# Refining a nanobody against a Mucilaginibacter monooxygenase

The target was the antibiotic biosynthesis monooxygenase from Mucilaginibacter.

Target sequence: MSISVVASLECRRDAGNVLSAELRKLVIASQKEDGCINCQVYQSQDQPSHFFIEEEWADDAMLKKHRQTRHYKYFTHILPALLNHPADVKVHKRLN

Starting nanobody (VHH), numbered sequentially along the chain: QVQLVESGGGLVQAGGSLRLSCTASGRTQLISMMAWFRQAPGKEREFLATVELSNGDAYYMDSVKGRFTISRDKGKNTVYLQMDSLKPEDTAVYYCTAFLKRRRYYLYWGQGTQVTVSS

Predicted complex (target, then binder):
Amino acid sequence: MSISVVASLECRRDAGNVLSAELRKLVIASQKEDGCINCQVYQSQDQPSHFFIEEEWADDAMLKKHRQTRHYKYFTHILPALLNHPADVKVHKRLN
Amino acid sequence: QVQLVESGGGLVQAGGSLRLSCTASGRTQLISMMAWFRQAPGKEREFLATVELSNGDAYYMDSVKGRFTISRDKGKNTVYLQMDSLKPEDTAVYYCTAFLKRRRYYLYWGQGTQVTVSS
């Protein structure tokens, strides 16, 4: 059963271009992983400081493996410096 | 609570090197990472690098990767920023800060140390 991860991010003023670039790096590396069903990032058109990450992983084991990769660890360590407040991350089981 | 003191700033010619240090004191058990930021005149604060205190793993923004090295002194609450191949655009006040794991935020900041790179 696949696992869905959704994250909402609000960047600091003047960090939007940097956060966008870092998100693109994360997506490219994540899409190469075994068990990555989907990885997409979005920037709000109405509120450009707001970003959204949508991921789907084949199972919990693949998500755990993802969280041990160098690209994941890099992103999660630099991310707090780019945000106004901690990211809102939610993990779901896909029911259909 | 936590106090942070930076040192090592100064005037240096382009192409030169400086090493900044920052020592944390007080309730330092609350800190999981320490980081360096800088602020050039008329600009917003810019994140540069962070290091995890438990294992020494370091992470860098692209703007300084390859030129700057962040490290920590194992067993002490001291971090360093080794700055090599300095450019005039590196001129800024450099700040040390501490990330608190319970707050998930950089809460404590040093007073800053001036770095000036002449051409």

All structures and binding outcomes described here were computed, and none was measured.

## 1. Y106M

Y106M, placed in the starting design, was predicted to be highly unfavorable to binding. In the binder's CDR3, Y106 had rested against A81, a helical residue of the target. With methionine there, the nanobody had no reliable modelled position on the target. A flat, rigid ring may cover a small alanine side chain better than a flexible chain can.

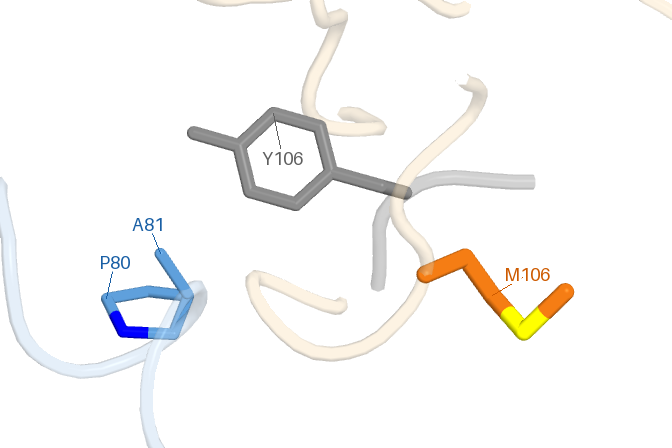
Y106M beside target P80 and A81, with the old side chain in gray, the new one in orange and target residues in blue. Each close-up shows one of several predicted models, with close polar atoms joined by dashes; some don't hold up in repeat predictions, and the text doesn't count them.

## 2. R104W

Following R104W, the modelled complex was far less stable than that of the starting design. R104 in CDR3 had lain against P86 in a target loop, and the variant gave no trustworthy arrangement from which to read new contacts. Tryptophan often stacks well on proline, but this site may need the reach, flexibility or charge of arginine.

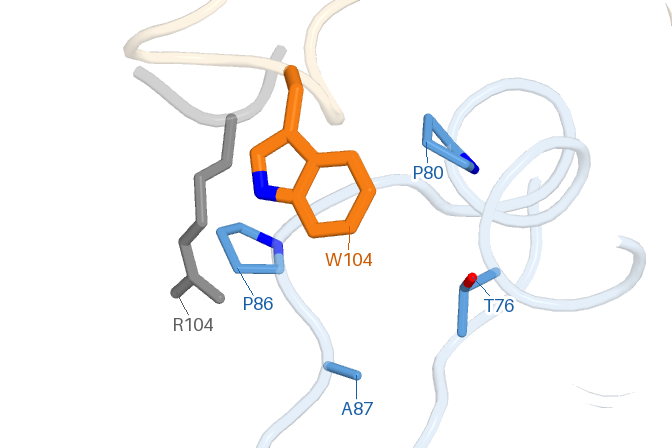
R104W with target T76, P80, P86 and A87.

## 3. E52H

The E52H variant was predicted to bind far less strongly than the starting design. E52 in CDR2 had formed a hydrogen bond to target H77, and after the change the binding mode was uncertain. Histidine can form hydrogen bonds too, but its mostly neutral ring probably could not reproduce the charge and geometry of a carboxylate.

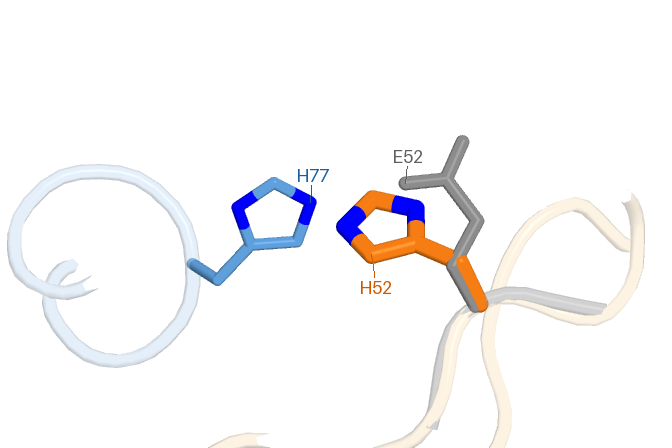
E52H near target H77, with the variant overlaid on the earlier design's pose.

## 4. Y59F

In the starting design, Y59F was computed to be very damaging to binding. Y59 in CDR2 had nestled against target Y74 and H77. Phenylalanine kept the ring and removed only the hydroxyl, yet the variant could not be placed with confidence. This suggested a role for the hydroxyl, although the contacts showed no hydrogen bond to explain it.

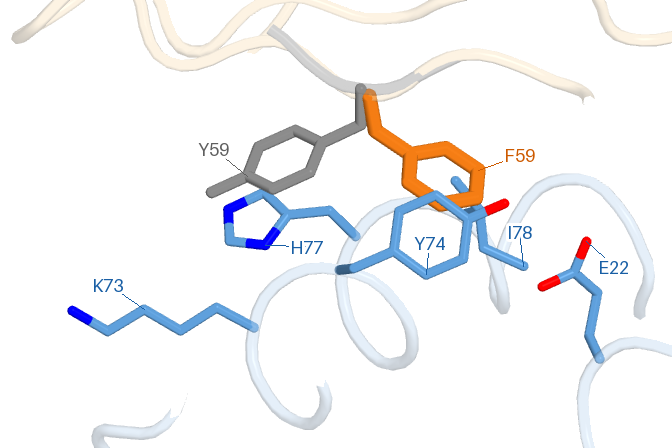
Y59F overlaid on the earlier design's pose, with target E22, K73, Y74, H77 and I78.

## 5. R104H

With R104H, the predicted complex was much less stable than the starting one. The arginine's contact with target P86 gave way to an unresolved interface. A small ring had now fared as poorly as a large one at this CDR3 position, so excess bulk seemed a weaker explanation than the loss of a long, positively charged side chain.

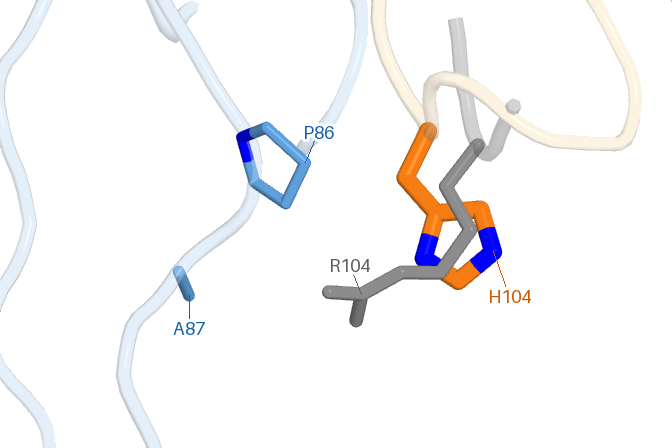
R104H with target P86 and A87.

## 6. Y106R

The Y106R variant was expected to bind much more weakly than the starting design. It removed the CDR3 ring that had covered target A81, and no dependable bound structure emerged. A charged group is a poor partner for alanine's methyl, but since uncharged methionine had also fared badly, the missing tyrosine was the likelier common cause.

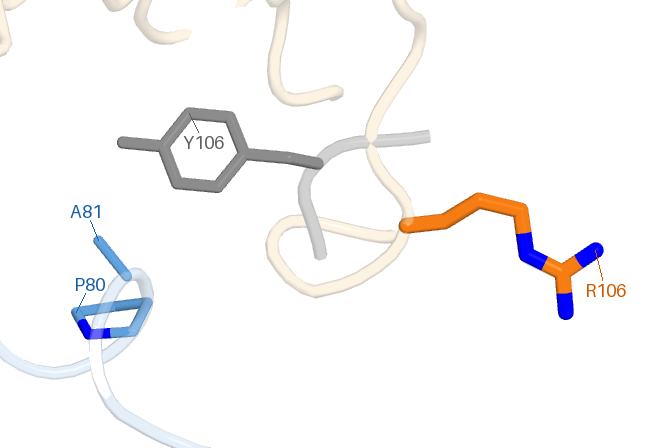
Y106R superimposed on the earlier design's pose, beside target P80 and A81.

## 7. M33G

Introducing M33G into the starting design was strongly unfavorable to predicted binding. M33 in CDR1 had pressed against target H77, the histidine also held by binder E52 and Y59. The variant's placement was unclear. Glycine has no side chain to fill that space and frees the backbone, so it may have both opened a gap and loosened the region.

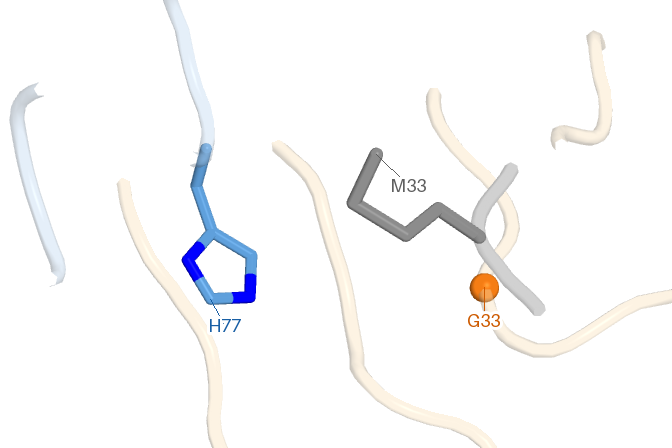
M33G next to target H77.

## 8. Y59D

After Y59D, the computed complex was far less stable, and the starting design remained the best design so far. The change removed the CDR2 ring that had met target Y74 and H77, leaving no well-defined binding mode. Aspartate is short and costly to bury, and its polarity apparently could not substitute for the full tyrosine.

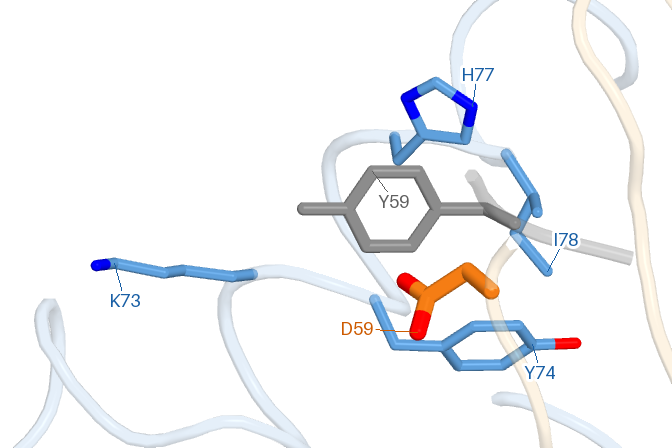
Y59D with target K73, Y74, H77 and I78.

## 9. L107D

The L107D variant was predicted to bind far more strongly than the starting design. Neither leucine nor aspartate made a persistent target contact at this CDR3 position. Elsewhere in the loop, however, binder R104 gained a hydrogen bond to the backbone of target A87.

The benefit was therefore probably indirect. An aspartate close to the binder's basic stretch, K101 to R104, might favor a loop shape that presents R104 well. L107D was carried forward, making this variant the best design so far.

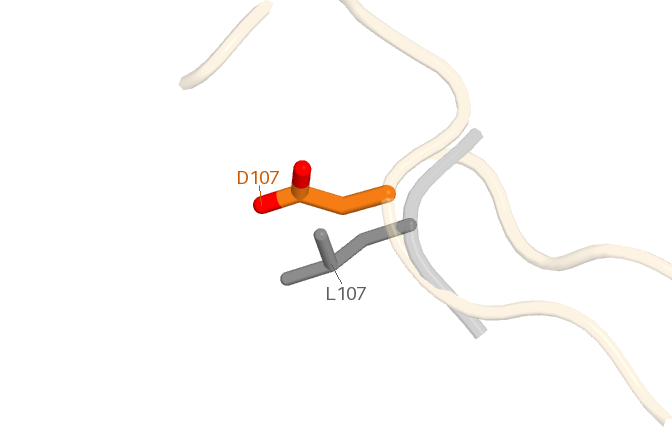
L107D, with no target residue near enough to be drawn.

## 10. Y59N

Y59N, added to the L107D design, was predicted to impair binding severely. Tyrosine had again been lying against target Y74 and H77, whereas asparagine yielded no credible docked arrangement. With a plain ring, a small acid and a small amide all disfavored, this CDR2 position seemed to need both the ring and the hydroxyl.

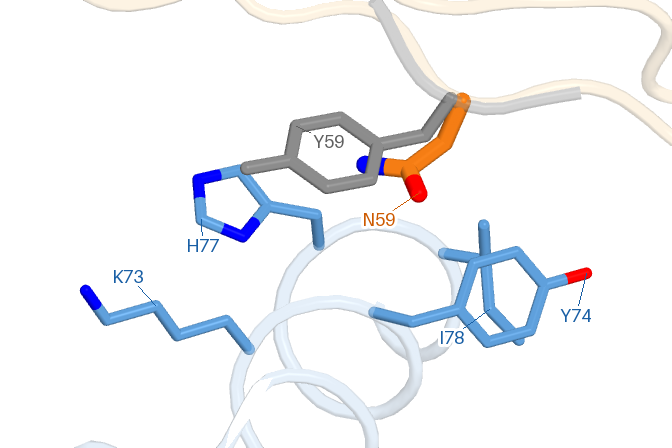
Y59N overlaid on the earlier design's pose, with target K73, Y74, H77 and I78.

## 11. R103E

Following R103E, the modelled complex was less stable than that of the L107D design, and the change was dropped. Both arginine and glutamate only grazed target P86 from this CDR3 position, while binder T50 gained a contact with target H77. These contacts did not explain the decline. Reversing the charge may have upset the loop's electrostatic balance, and an extra contact was no guarantee of improvement.

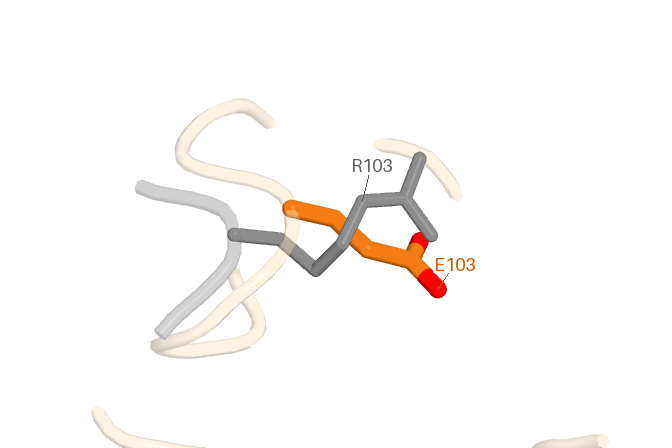
R103E, with no target residue close enough to appear.

## 12. F99S

The F99S variant was computed to bind far less strongly than the L107D design. F99 in CDR3 had sat against target P80, but serine made no lasting contact. Binder R104 also lost both its contact with target P86 and its hydrogen bond to A87, and framework M61 came away from target E22. The fit of the phenyl ring on the proline thus seemed to brace other parts of the interface.

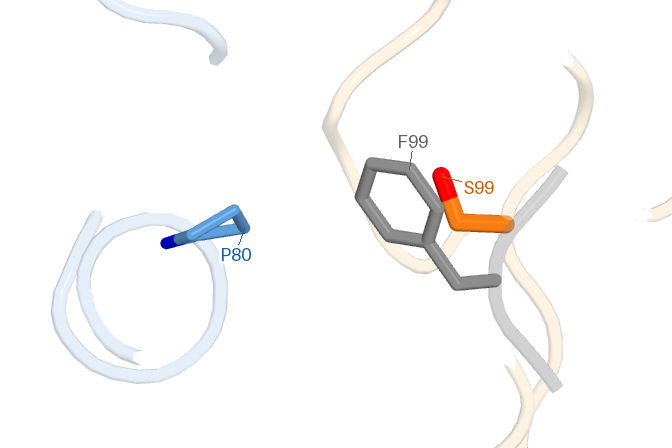
F99S beside target P80.

## 13. Y105R

Y105R, placed in the L107D design, was predicted to favor binding. In that design, Y105 of CDR3 had leaned on target N84 and H85 and formed a hydrogen bond to the N84 backbone. Arginine kept no consistent target contact, so the contacts did not account for the gain.

Arginine is comfortable in solvent, and it might have let the loop settle more favorably. The change was kept, and L107D+Y105R became the best design so far.

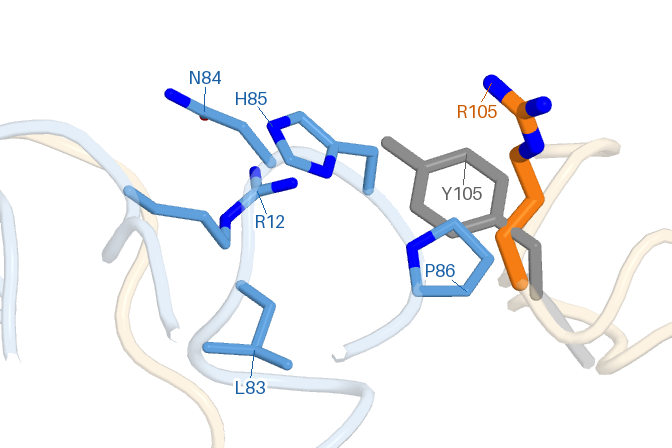
Y105R with target R12, L83, N84, H85 and P86.

## 14. T50R

With T50R, the predicted complex was far less stable than that of L107D+Y105R. T50 in CDR2 had only brushed target H77, and the arginine variant could not be positioned reliably. A light contact need not mean spare room: a long, charged side chain may have crowded the binder residues already gathered around that histidine.

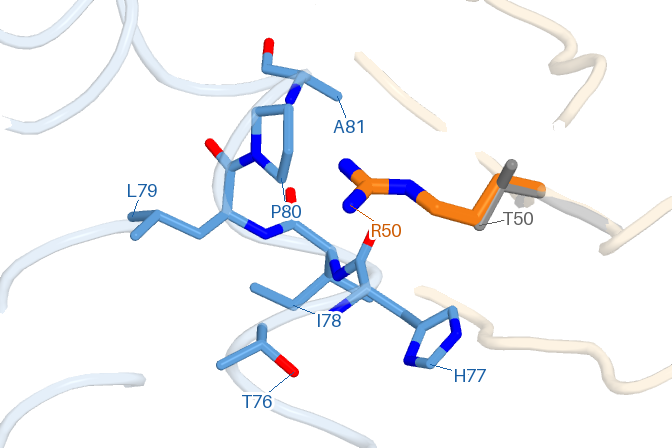
T50R superimposed on the earlier design's pose, with target residues T76 through A81.

## 15. F99W

The F99W variant was expected to bind far more weakly than the best design so far. Phenylalanine had fitted closely against target P80, which the larger tryptophan hardly reached. Within CDR3, Y106 also lost its contact with that proline, and R104 lost its hydrogen bond to the backbone of target A87. Shrinking and enlarging F99 had both broken this bond, suggesting that the loop depended on a precise fit here.

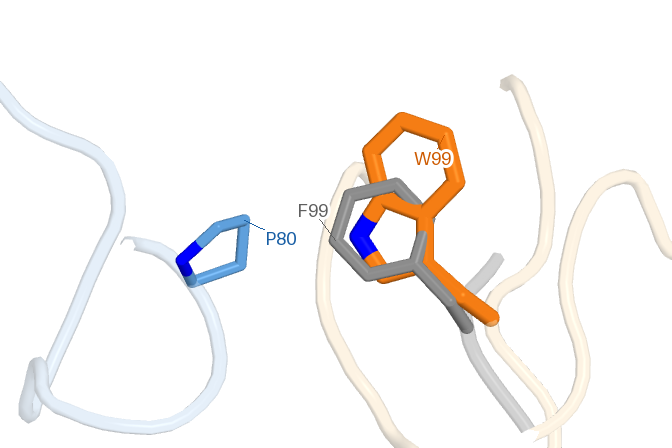
F99W beside target P80.

## 16. Y106L

Adding Y106L to the best design so far was highly unfavorable to modelled binding. In that design, Y106 of CDR3 had covered both target P80 and A81, while the leucine variant had no convincing bound arrangement. Together with the methionine and arginine results, this suggested that neither hydrophobicity nor length could replace tyrosine. No variant separated the role of its ring from that of its hydroxyl.

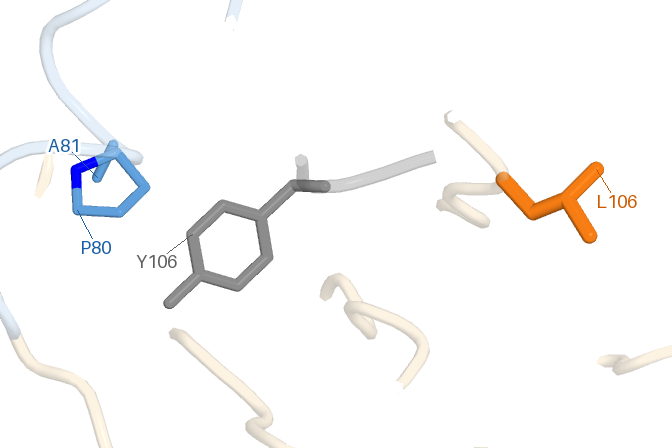
Y106L overlaid on the earlier design's pose, beside target P80 and A81.

## The final design

The best design overall was L107D+Y105R. It was predicted to bind far more strongly than the starting nanobody, and its interface was modelled with confidence.

Final sequence: QVQLVESGGGLVQAGGSLRLSCTASGRTQLISMMAWFRQAPGKEREFLATVELSNGDAYYMDSVKGRFTISRDKGKNTVYLQMDSLKPEDTAVYYCTAFLKRRRRYDYWGQGTQVTVSS

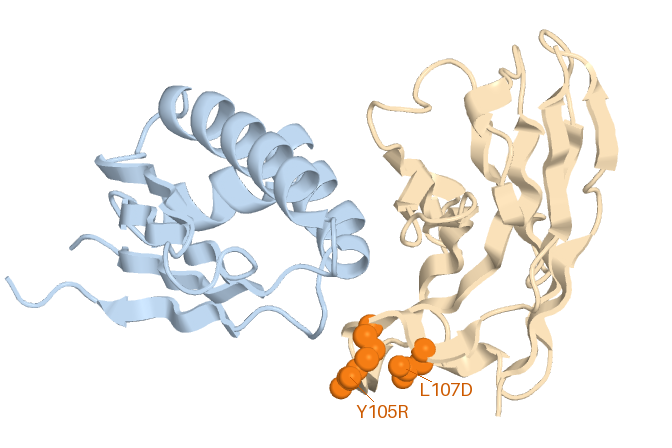
The whole final complex, with the target in pale blue, the binder in pale orange and the changed side chains, R105 and D107, as orange spheres.

## What this target wants from a binder

The predictions favored a close, largely aromatic fit over the target's helical Y74, H77, I78, P80 and A81. Around target H77, they preferred a binder with a nonpolar methionine at 33, a hydrogen-bonding glutamate at 52, a complete tyrosine at 59 and a compact threonine at 50. Over target P80 and A81, they preferred phenylalanine at 99 and tyrosine at 106. A long arginine at 104 extended the interface to the target loop at P86 and A87.

The binder's framework also carried contacts. F37, F47 and M61 together covered target I78 and A81, and Y60 made a backbone hydrogen bond with target Y74. Binder E44 and D62 formed salt bridges with target R13 and K25, though they lay near the like charges of target D14 and E22. These positions were never varied, so their preferences remained untested.

The predictions disfavored replacing the core contact residues even with similar ones, putting arginine at binder position 50, and reversing the charge at 103. They favored keeping that core and tuning the neighboring CDR3 positions with aspartate at 107 and arginine at 105, two charged side chains that made no steady contact with the target themselves.